The target was the bacterial CRP-like cAMP-activated global transcriptional regulator.

Target sequence: MQGGLDILTRMDTLRKVAFFSTLGEPMLRDLAEACRPKHYRKGEILFLEGEPCPGLFIVHSGAVKIFKTSPGGREQVLTVESAGRPIAELAVLDEGPYPASAMAVEDTTVLLIPKGDFHRLCRQHPEIAFGIIRSLAGRFRRLVGLIEALAFLEVGQRLARWLLEKALREGRPTARGLEFSLDLTHQELAAQIGTVRELVSRTLSRFQQQGLLAVENRAIVILDLERLKQEAEGA

Starting minibinder sequence: MSFLLERLKGMSGRQLRRFARRLLRYFGGNDQFRYLVEYLQDVLDNTDDDDELIDAIIIFMFIAVDQEEANERRRR

Computed backbone of the complex, before any changes:
Amino acid sequence: MQGGLDILTRMDTLRKVAFFSTLGEPMLRDLAEACRPKHYRKGEILFLEGEPCPGLFIVHSGAVKIFKTSPGGREQVLTVESAGRPIAELAVLDEGPYPASAMAVEDTTVLLIPKGDFHRLCRQHPEIAFGIIRSLAGRFRRLVGLIEALAFLEVGQRLARWLLEKALREGRPTARGLEFSLDLTHQELAAQIGTVRELVSRTLSRFQQQGLLAVENRAIVILDLERLKQEAEGA
Amino acid sequence: MSFLLERLKGMSGRQLRRFARRLLRYFGGNDQFRYLVEYLQDVLDNTDDDDELIDAIIIFMFIAVDQEEANERRRR
């Protein structure tokens, strides 16, 4: 217990936090001096969903379950956070209520930086605020990347359906499979299925690499009709 | 995230459920995300309230992105 309270130990934990990771030692020491260590036994509640945020929590040791309670009283675990992880950091930034509850799942020590001290330290040391901005920008870029990845999966289904319908309507049997003319550019095809040219091109390349079709000149040969049907259904 | 919320609120209930199922497929093979997958699946299976589903999708995406960021940092 007492070993987790000295300044150097607090600084080591704070250094693990993404948005503090580039701060110099004087700023980490100021943050560490503002920290209040808090101890929780297994099963103790740190905070409940909807409560006002007292400050920034950082796990020093142990583990904290983040969860919501359904209207029927069921616990819905979202994640479990461990040493070096902040908890509910967005609530301290936007001054909103906690969006989920937190409970210790083992003997746990956290560092609490009270909200007022955190805001004061950000004003005194703009580098703290810039570290946070940089971290949030990184998360935003990852979120955009996720949205794009999900759009790519949907594009695959839409393109597979379009190809399947075209092959069944206009396809001519050949030794390798159904062949039809592609009388659209990739940009025109993208417009028909509600996407961009680049995603159509990448998806056709993926289908070709997987052996579902061959693209030759201005023709497409469906090599594996059954697997194309599976792509169209999202299986 | 006003942009994401507005986009989700513009979806029909059917579109929202399709989007949720895509998230489940995208993350469902990775045990790291088992709690999130179970959470979103439970909401999807048990709600008729589109706003509840929107909230769950937003929570899911933010935590998944945060966990991916944490994994990259541990590998450094």

All structures and binding effects described here were predicted by computation, not measured.

## Variant 1

The starting design, as the first reference, received Arg7Gln, Ile59Tyr and Arg73Ala. Arg7 had grazed target Ile147, Ile59 had rested on target Lys68 and Leu78, and Arg73 on target Ala18.

The variant behaved in the prediction as a compromised binder and was dropped. Tyr59 shifted to target Pro99, while Gln7 and Ala73 held no lasting contact. Losing the original packing at several sites probably outweighed the new contact.

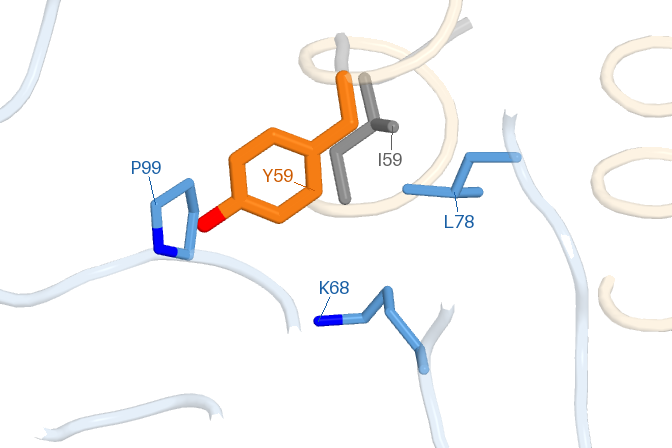
Ile59Tyr near target Lys68, Leu78 and Pro99, with the old side chain gray, the new one orange and target residues blue. Each close-up shows one of several predicted models, with close polar atoms joined by dashes; some don't hold up in repeat predictions, and the text doesn't count them.

## Variant 2

Leu36Tyr and Val65Phe changed two aliphatic residues. Leu36 had lain against target Leu78, and Val65 among target Arg139, Arg142 and Leu143.

Predicted affinity was greatly reduced, and the reference stayed. No reliable binding arrangement emerged. One or both aromatic rings may have been too bulky for their sites.

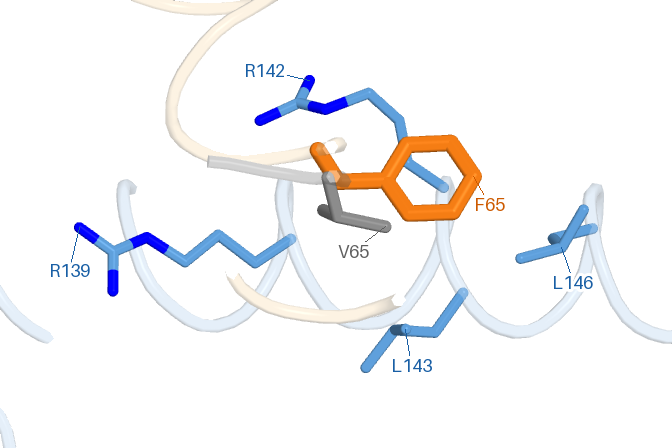
Val65Phe beside target Arg139, Arg142, Leu143 and Leu146.

## Variant 3

In Arg25Gln with Arg73Lys, the original Arg25 had only brushed target Gln157 and Gly234, while Arg73 had met target Ala18.

The variant was predicted to bind about as strongly as the reference, which was retained. Gln25 skimmed target Leu153, and Lys73 kept the Ala18 contact. Neither site appeared to need arginine specifically.

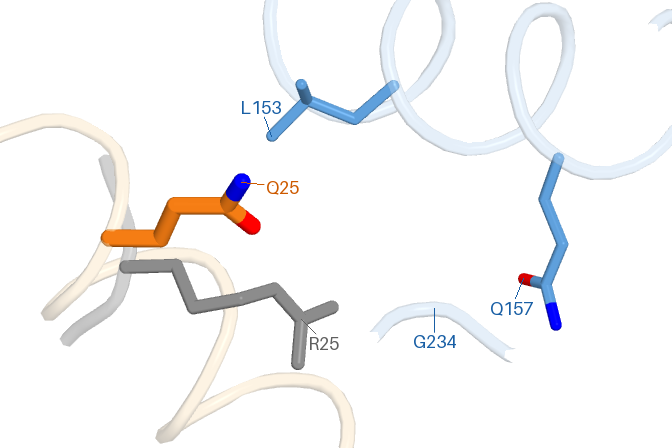
Arg25Gln near target Leu153, Gln157 and Gly234.

## Variant 4

Arg25Pro altered the same lightly engaged position, and Ile63Gly replaced a residue seated on target Leu78 and Thr79.

The pair was likely a major setback and was discarded. Neither new residue maintained contact, and binder Arg22 lost its salt bridge to target Glu154, although binder Arg7 gained one. Proline and glycine both tend to destabilize helices, and glycine also removed a hydrophobic side chain, so either could have been responsible.

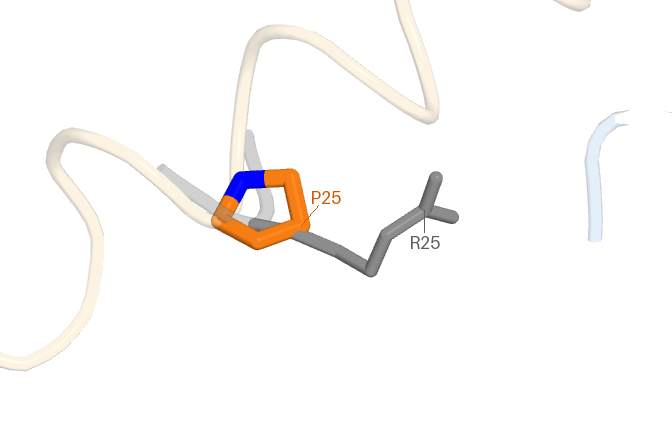
Arg25Pro, with the old binder overlaid on the new pose and no target residue near enough to show.

## Variant 5

Arg18Gln, Leu36Arg and Glu69Lys came together. Arg18 had no persistent partner, Leu36 had touched target Leu78, and Glu69 had formed a salt bridge with target Arg139 while leaning on Arg142.

Following these mutations, the binder was expected to bind far less tightly, so none was kept. Its placement was uncertain. Plausibly, Arg36 brought charge to a hydrophobic contact and Lys69 was repelled by the target's arginines.

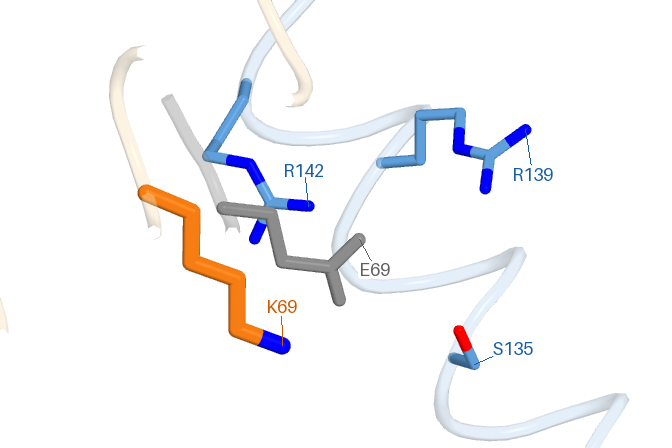
Glu69Lys near target Ser135, Arg139 and Arg142.

## Variant 6

The next mutations were Arg22Asn, Asn46His and Glu69Trp. Arg22 had been paired with target Glu154, Asn46 had grazed target Arg74, and Glu69 had engaged target Arg139 and Arg142.

The binder outperformed the reference in the prediction and replaced it. Asn22 touched target Leu153 and hydrogen-bonded to Gln157, and His46 lay on target Arg74. Trp69 spread across target Ala18, Ser135, Gly138, Arg139 and Arg142. Together, these contacts apparently more than repaid the lost salt bridges.

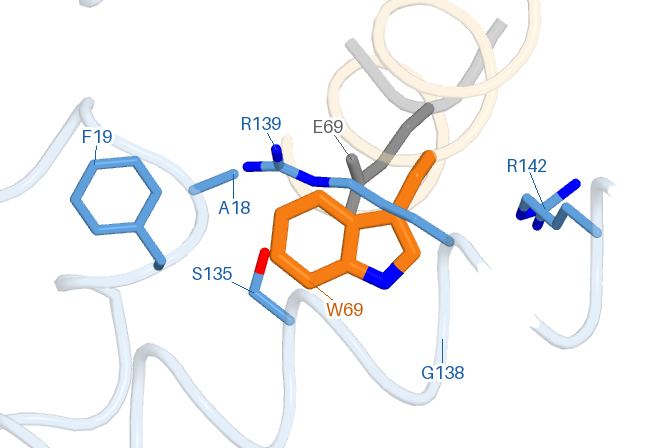
Glu69Trp among target Ala18, Phe19, Ser135, Gly138, Arg139 and Arg142.

## Variant 7

Phe19Val, Asn22His and Leu23Lys all fell in the binder's second helix. Phe19 and Leu23 had shared target Leu150, and Asn22 had contacted target Leu153 and Gln157.

The variant behaved as a severely compromised binder in the model and was set aside. No dependable pose was found. Shrinking one partner of Leu150 and charging the other may have disrupted that hydrophobic patch.

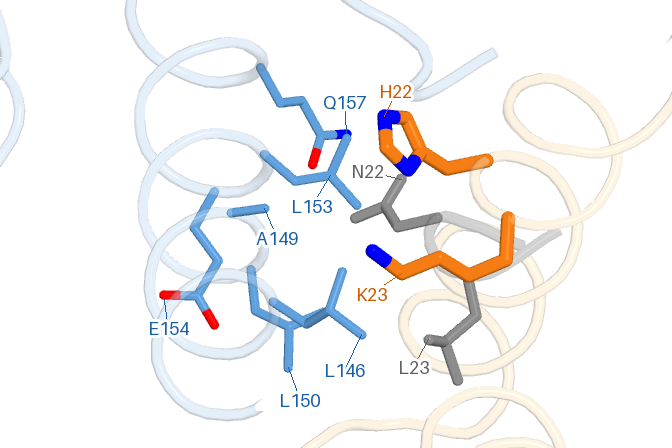
Asn22His and Leu23Lys near target Leu146, Leu150, Leu153 and Gln157.

## Variant 8

This variant combined Arg25Gln, Tyr26Leu and Asp42Trp. Arg25 had touched target Leu153 and paired with Glu231, and Tyr26 had covered target Leu146 and Ala149. Asp42 had made a salt bridge to target Arg74 and a hydrogen bond to Gln76.

Computed affinity was essentially unchanged, and the reference stood. Gln25 stayed on target Leu153, Leu26 met Leu150 and Leu153, and Trp42 lay over Ser70, Arg74 and Gln76. New packing seemed to balance the interactions given up.

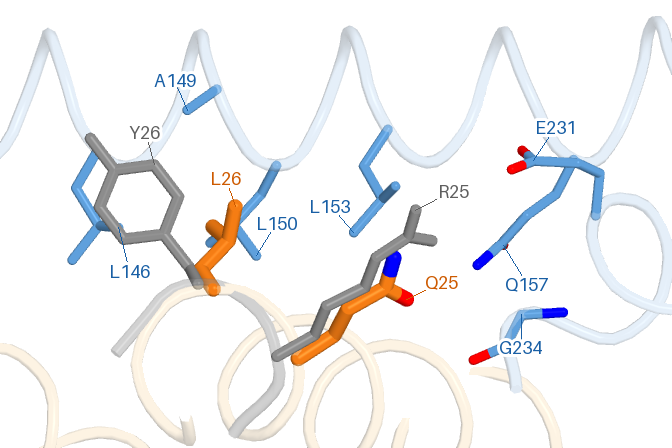
Tyr26Leu and Arg25Gln near target Leu146, Ala149, Leu150, Leu153 and Glu231.

## Variant 9

Leu23Phe and Phe27Leu swapped two side chains that had rested on target Leu150 and Leu146, respectively.

The variant was predicted to bind much less strongly than the reference and was rejected. It could not be placed with confidence. Because the composition was unchanged, shape probably mattered here in addition to hydrophobicity.

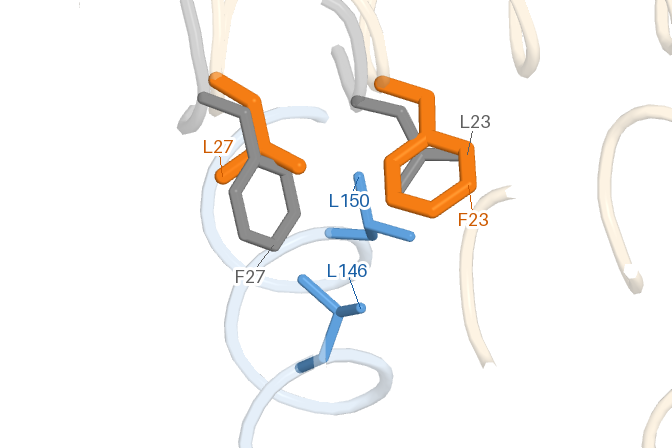
Leu23Phe and Phe27Leu beside target Leu146 and Leu150.

## Variant 10

Tyr35Lys, Tyr39Phe and Val65Ala were made together. Tyr35 had covered target Val77, Thr79 and Val80, Tyr39 had touched target Gln76 and Leu78, and Val65 had met target Arg139, Arg142 and Leu143.

This set was a large predicted setback and went no further. Phe39 preserved its contacts, but Lys35 only skimmed target Val77 and Leu78, and Ala65 no longer reached target Arg139. Reduced packing at binder positions 35 and 65 was the likelier cause.

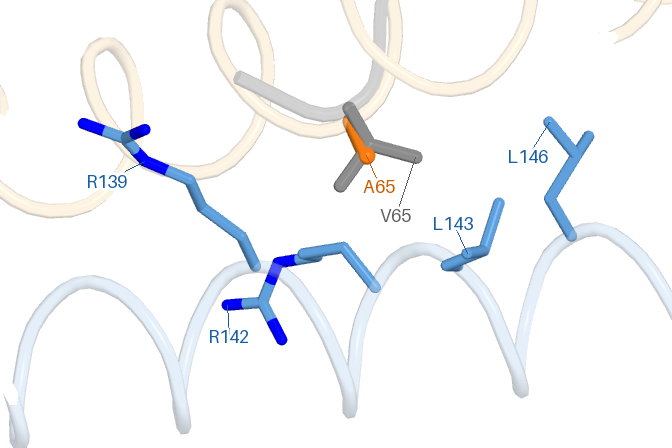
Val65Ala beside target Arg139, Arg142, Leu143 and Leu146.

## Variant 11

Asp42Glu lengthened the partner of target Arg74 and Gln76, and Ile59Thr shortened the residue lying on target Lys68 and Leu78.

The binder was expected to hold the target about as tightly as the reference, which remained in place. Glu42 kept the Arg74 salt bridge and Thr59 kept Leu78, suggesting that the lost Gln76 and Lys68 contacts mattered little.

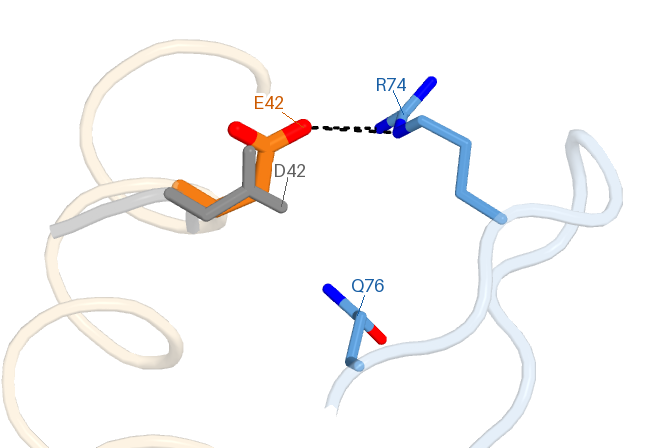
Asp42Glu beside target Arg74 and Gln76.

## Variant 12

Trp69Glu restored the original residue, alongside Ala70Glu. Trp69 had spanned target Ala18, Ser135, Gly138, Arg139 and Arg142, whereas Ala70 had lightly touched target Ala18 and Arg85.

By prediction, this binder outperformed the reference and succeeded it. Glu69 lay against target Gly138 and Arg139 and formed a salt bridge with Arg142, while Glu70 formed one with target Arg85. Binder Arg73 gained a hydrogen bond to the backbone of target Lys16. Two acids plausibly complemented this arginine-rich surface better than tryptophan and alanine had.

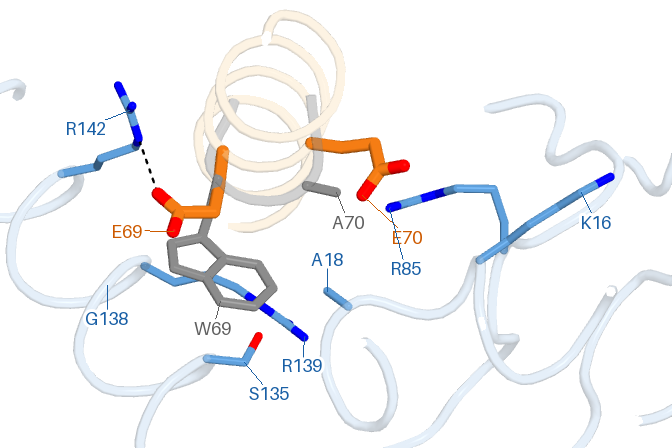
Trp69Glu and Ala70Glu near target Lys16, Arg85, Gly138, Arg139 and Arg142.

## Variant 13

Phe3Trp, Arg7Tyr and Arg25Leu followed. Phe3 had rested on target Ile147, Arg7 had brushed target Ile147 and Ala151, and Arg25 had touched target Leu153.

The variant behaved as an improved binder in the model and became the reference. Trp3 covered target Val144 and Ile147, Tyr7 settled on Ile147, and Leu25 reached Leu153, Gly234 and Ala235. Binder Met1 also met target Phe140. Broader hydrophobic coverage probably helped, though no single mutation could be credited.

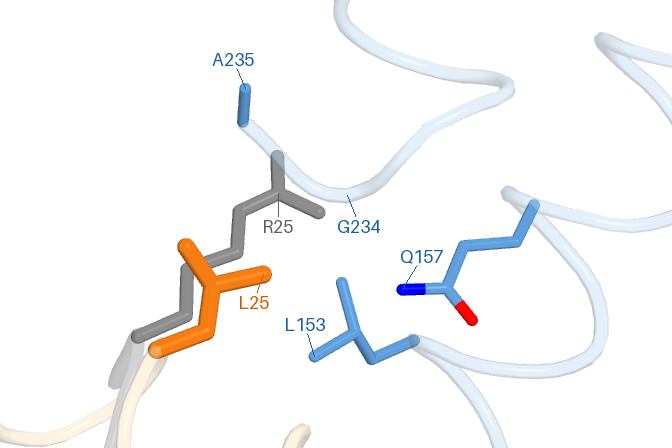
Arg25Leu near target Leu153, Gln157, Gly234 and Ala235.

## Variant 14

Val65Ile, Glu69Gln and Glu72Trp altered the binder's fourth helix. All three original residues had contacted target Arg142, Glu69 through a salt bridge. Val65 had also touched target Arg139 and Leu143, and Glu69 target Gly138 and Arg139.

Predicted affinity was reduced, so the reference stayed. Ile65 added target Leu146, but Gln69 made only glancing contacts and Trp72 none that persisted. Removing two acids without gaining packing at either position probably accounted for the decline.

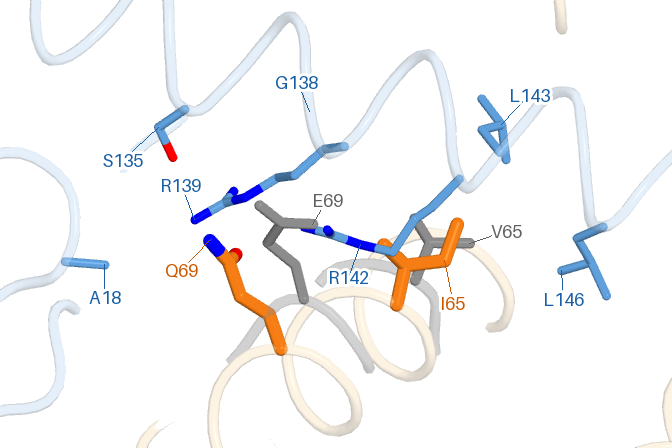
Val65Ile and Glu69Gln near target Arg139, Arg142, Leu143 and Leu146.

## Variant 15

Tyr26Phe and Phe27Asn changed neighboring aromatics. Tyr26 had covered target Leu146, Ala149 and Leu150, and Phe27 had shared Leu146.

The variant was predicted to bind far more weakly than the reference and was abandoned. Phe26 lost Leu150, and Asn27 had no stable partner. Since leucine had been tolerated at binder position 26, the small, polar Asn27 was the stronger suspect.

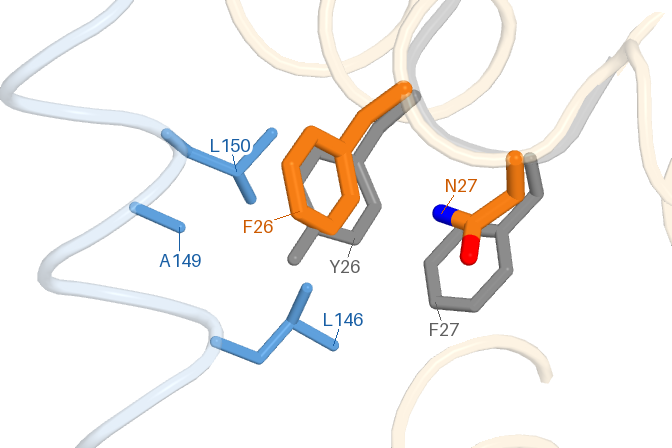
Tyr26Phe and Phe27Asn beside target Leu146, Ala149 and Leu150.

## Variant 16

Leu23Tyr, Leu25Val and Ile63Lys replaced three aliphatic residues. Leu23 had met target Leu150, Leu25 target Leu153, Gly234 and Ala235, and Ile63 target Leu78 and Thr79.

The combination was likely a severe setback and was not adopted. Tyr23 touched target Leu146 and Leu150, but Val25 and Lys63 disengaged, and binder Phe19 lost Leu150. Valine may have been too short, lysine too polar, and tyrosine bulky enough to displace its neighbors.

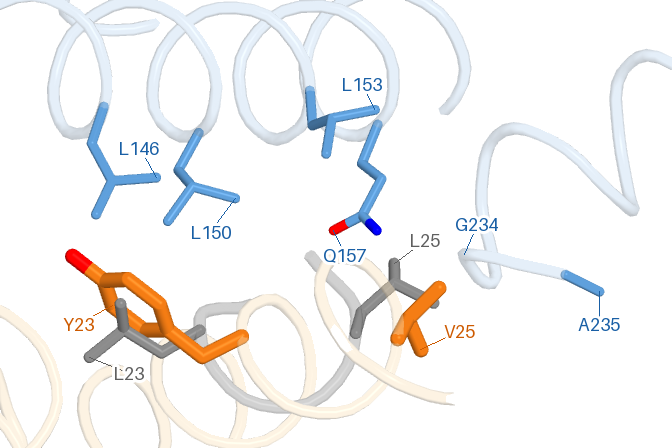
Leu23Tyr and Leu25Val near target Leu146, Leu150, Leu153, Gly234 and Ala235.

## What the predictions favored

Variant 13 was the best design, with a confidently modelled interface and far better predicted binding than the start. It carried Phe3Trp, Arg7Tyr, Arg22Asn, Arg25Leu, Asn46His and Ala70Glu.

Final sequence: MSWLLEYLKGMSGRQLRRFARNLLLYFGGNDQFRYLVEYLQDVLDHTDDDDELIDAIIIFMFIAVDQEEENERRRR

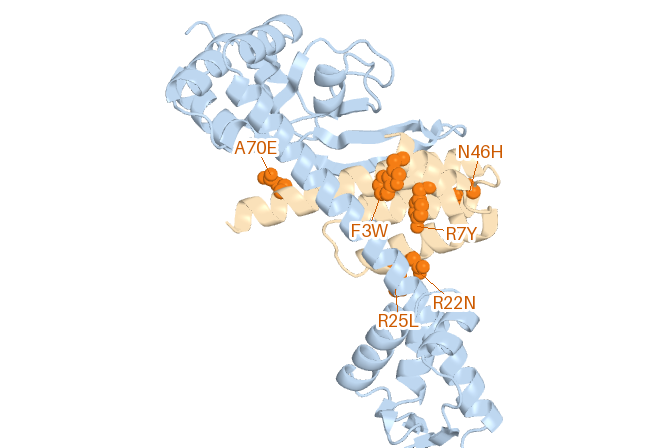
The final complex, with the target pale blue, the binder pale orange and side chains that differ from the start as orange spheres.

The predictions favored well-fitted hydrophobic side chains along the target helix bearing Leu143, Leu146, Ile147, Leu150 and Leu153. The binder supplied Phe19, Leu23, Phe27, Met61, Phe62 and Val65, extended by Trp3, Tyr7 and Leu25. The target strand around Leu78 was covered by binder Tyr35, Tyr39 and Ile63. Target Arg85, Arg139 and Arg142 suited acids at binder positions 66, 69 and 70, although tryptophan was also accommodated at 69. Binder positions 26 and 42 allowed quite different side chains.

Because mutations came in groups, the cautions applied to combinations rather than to single residues. The predictions disfavored proline or glycine in the interface helices, lysine facing the target's arginines, and charged or polar replacements at binder positions 23, 27, 35, 36 and 63. Variants that resized binder Leu23, Phe27, Leu36 or Val65 also fared poorly, even when the replacement was hydrophobic.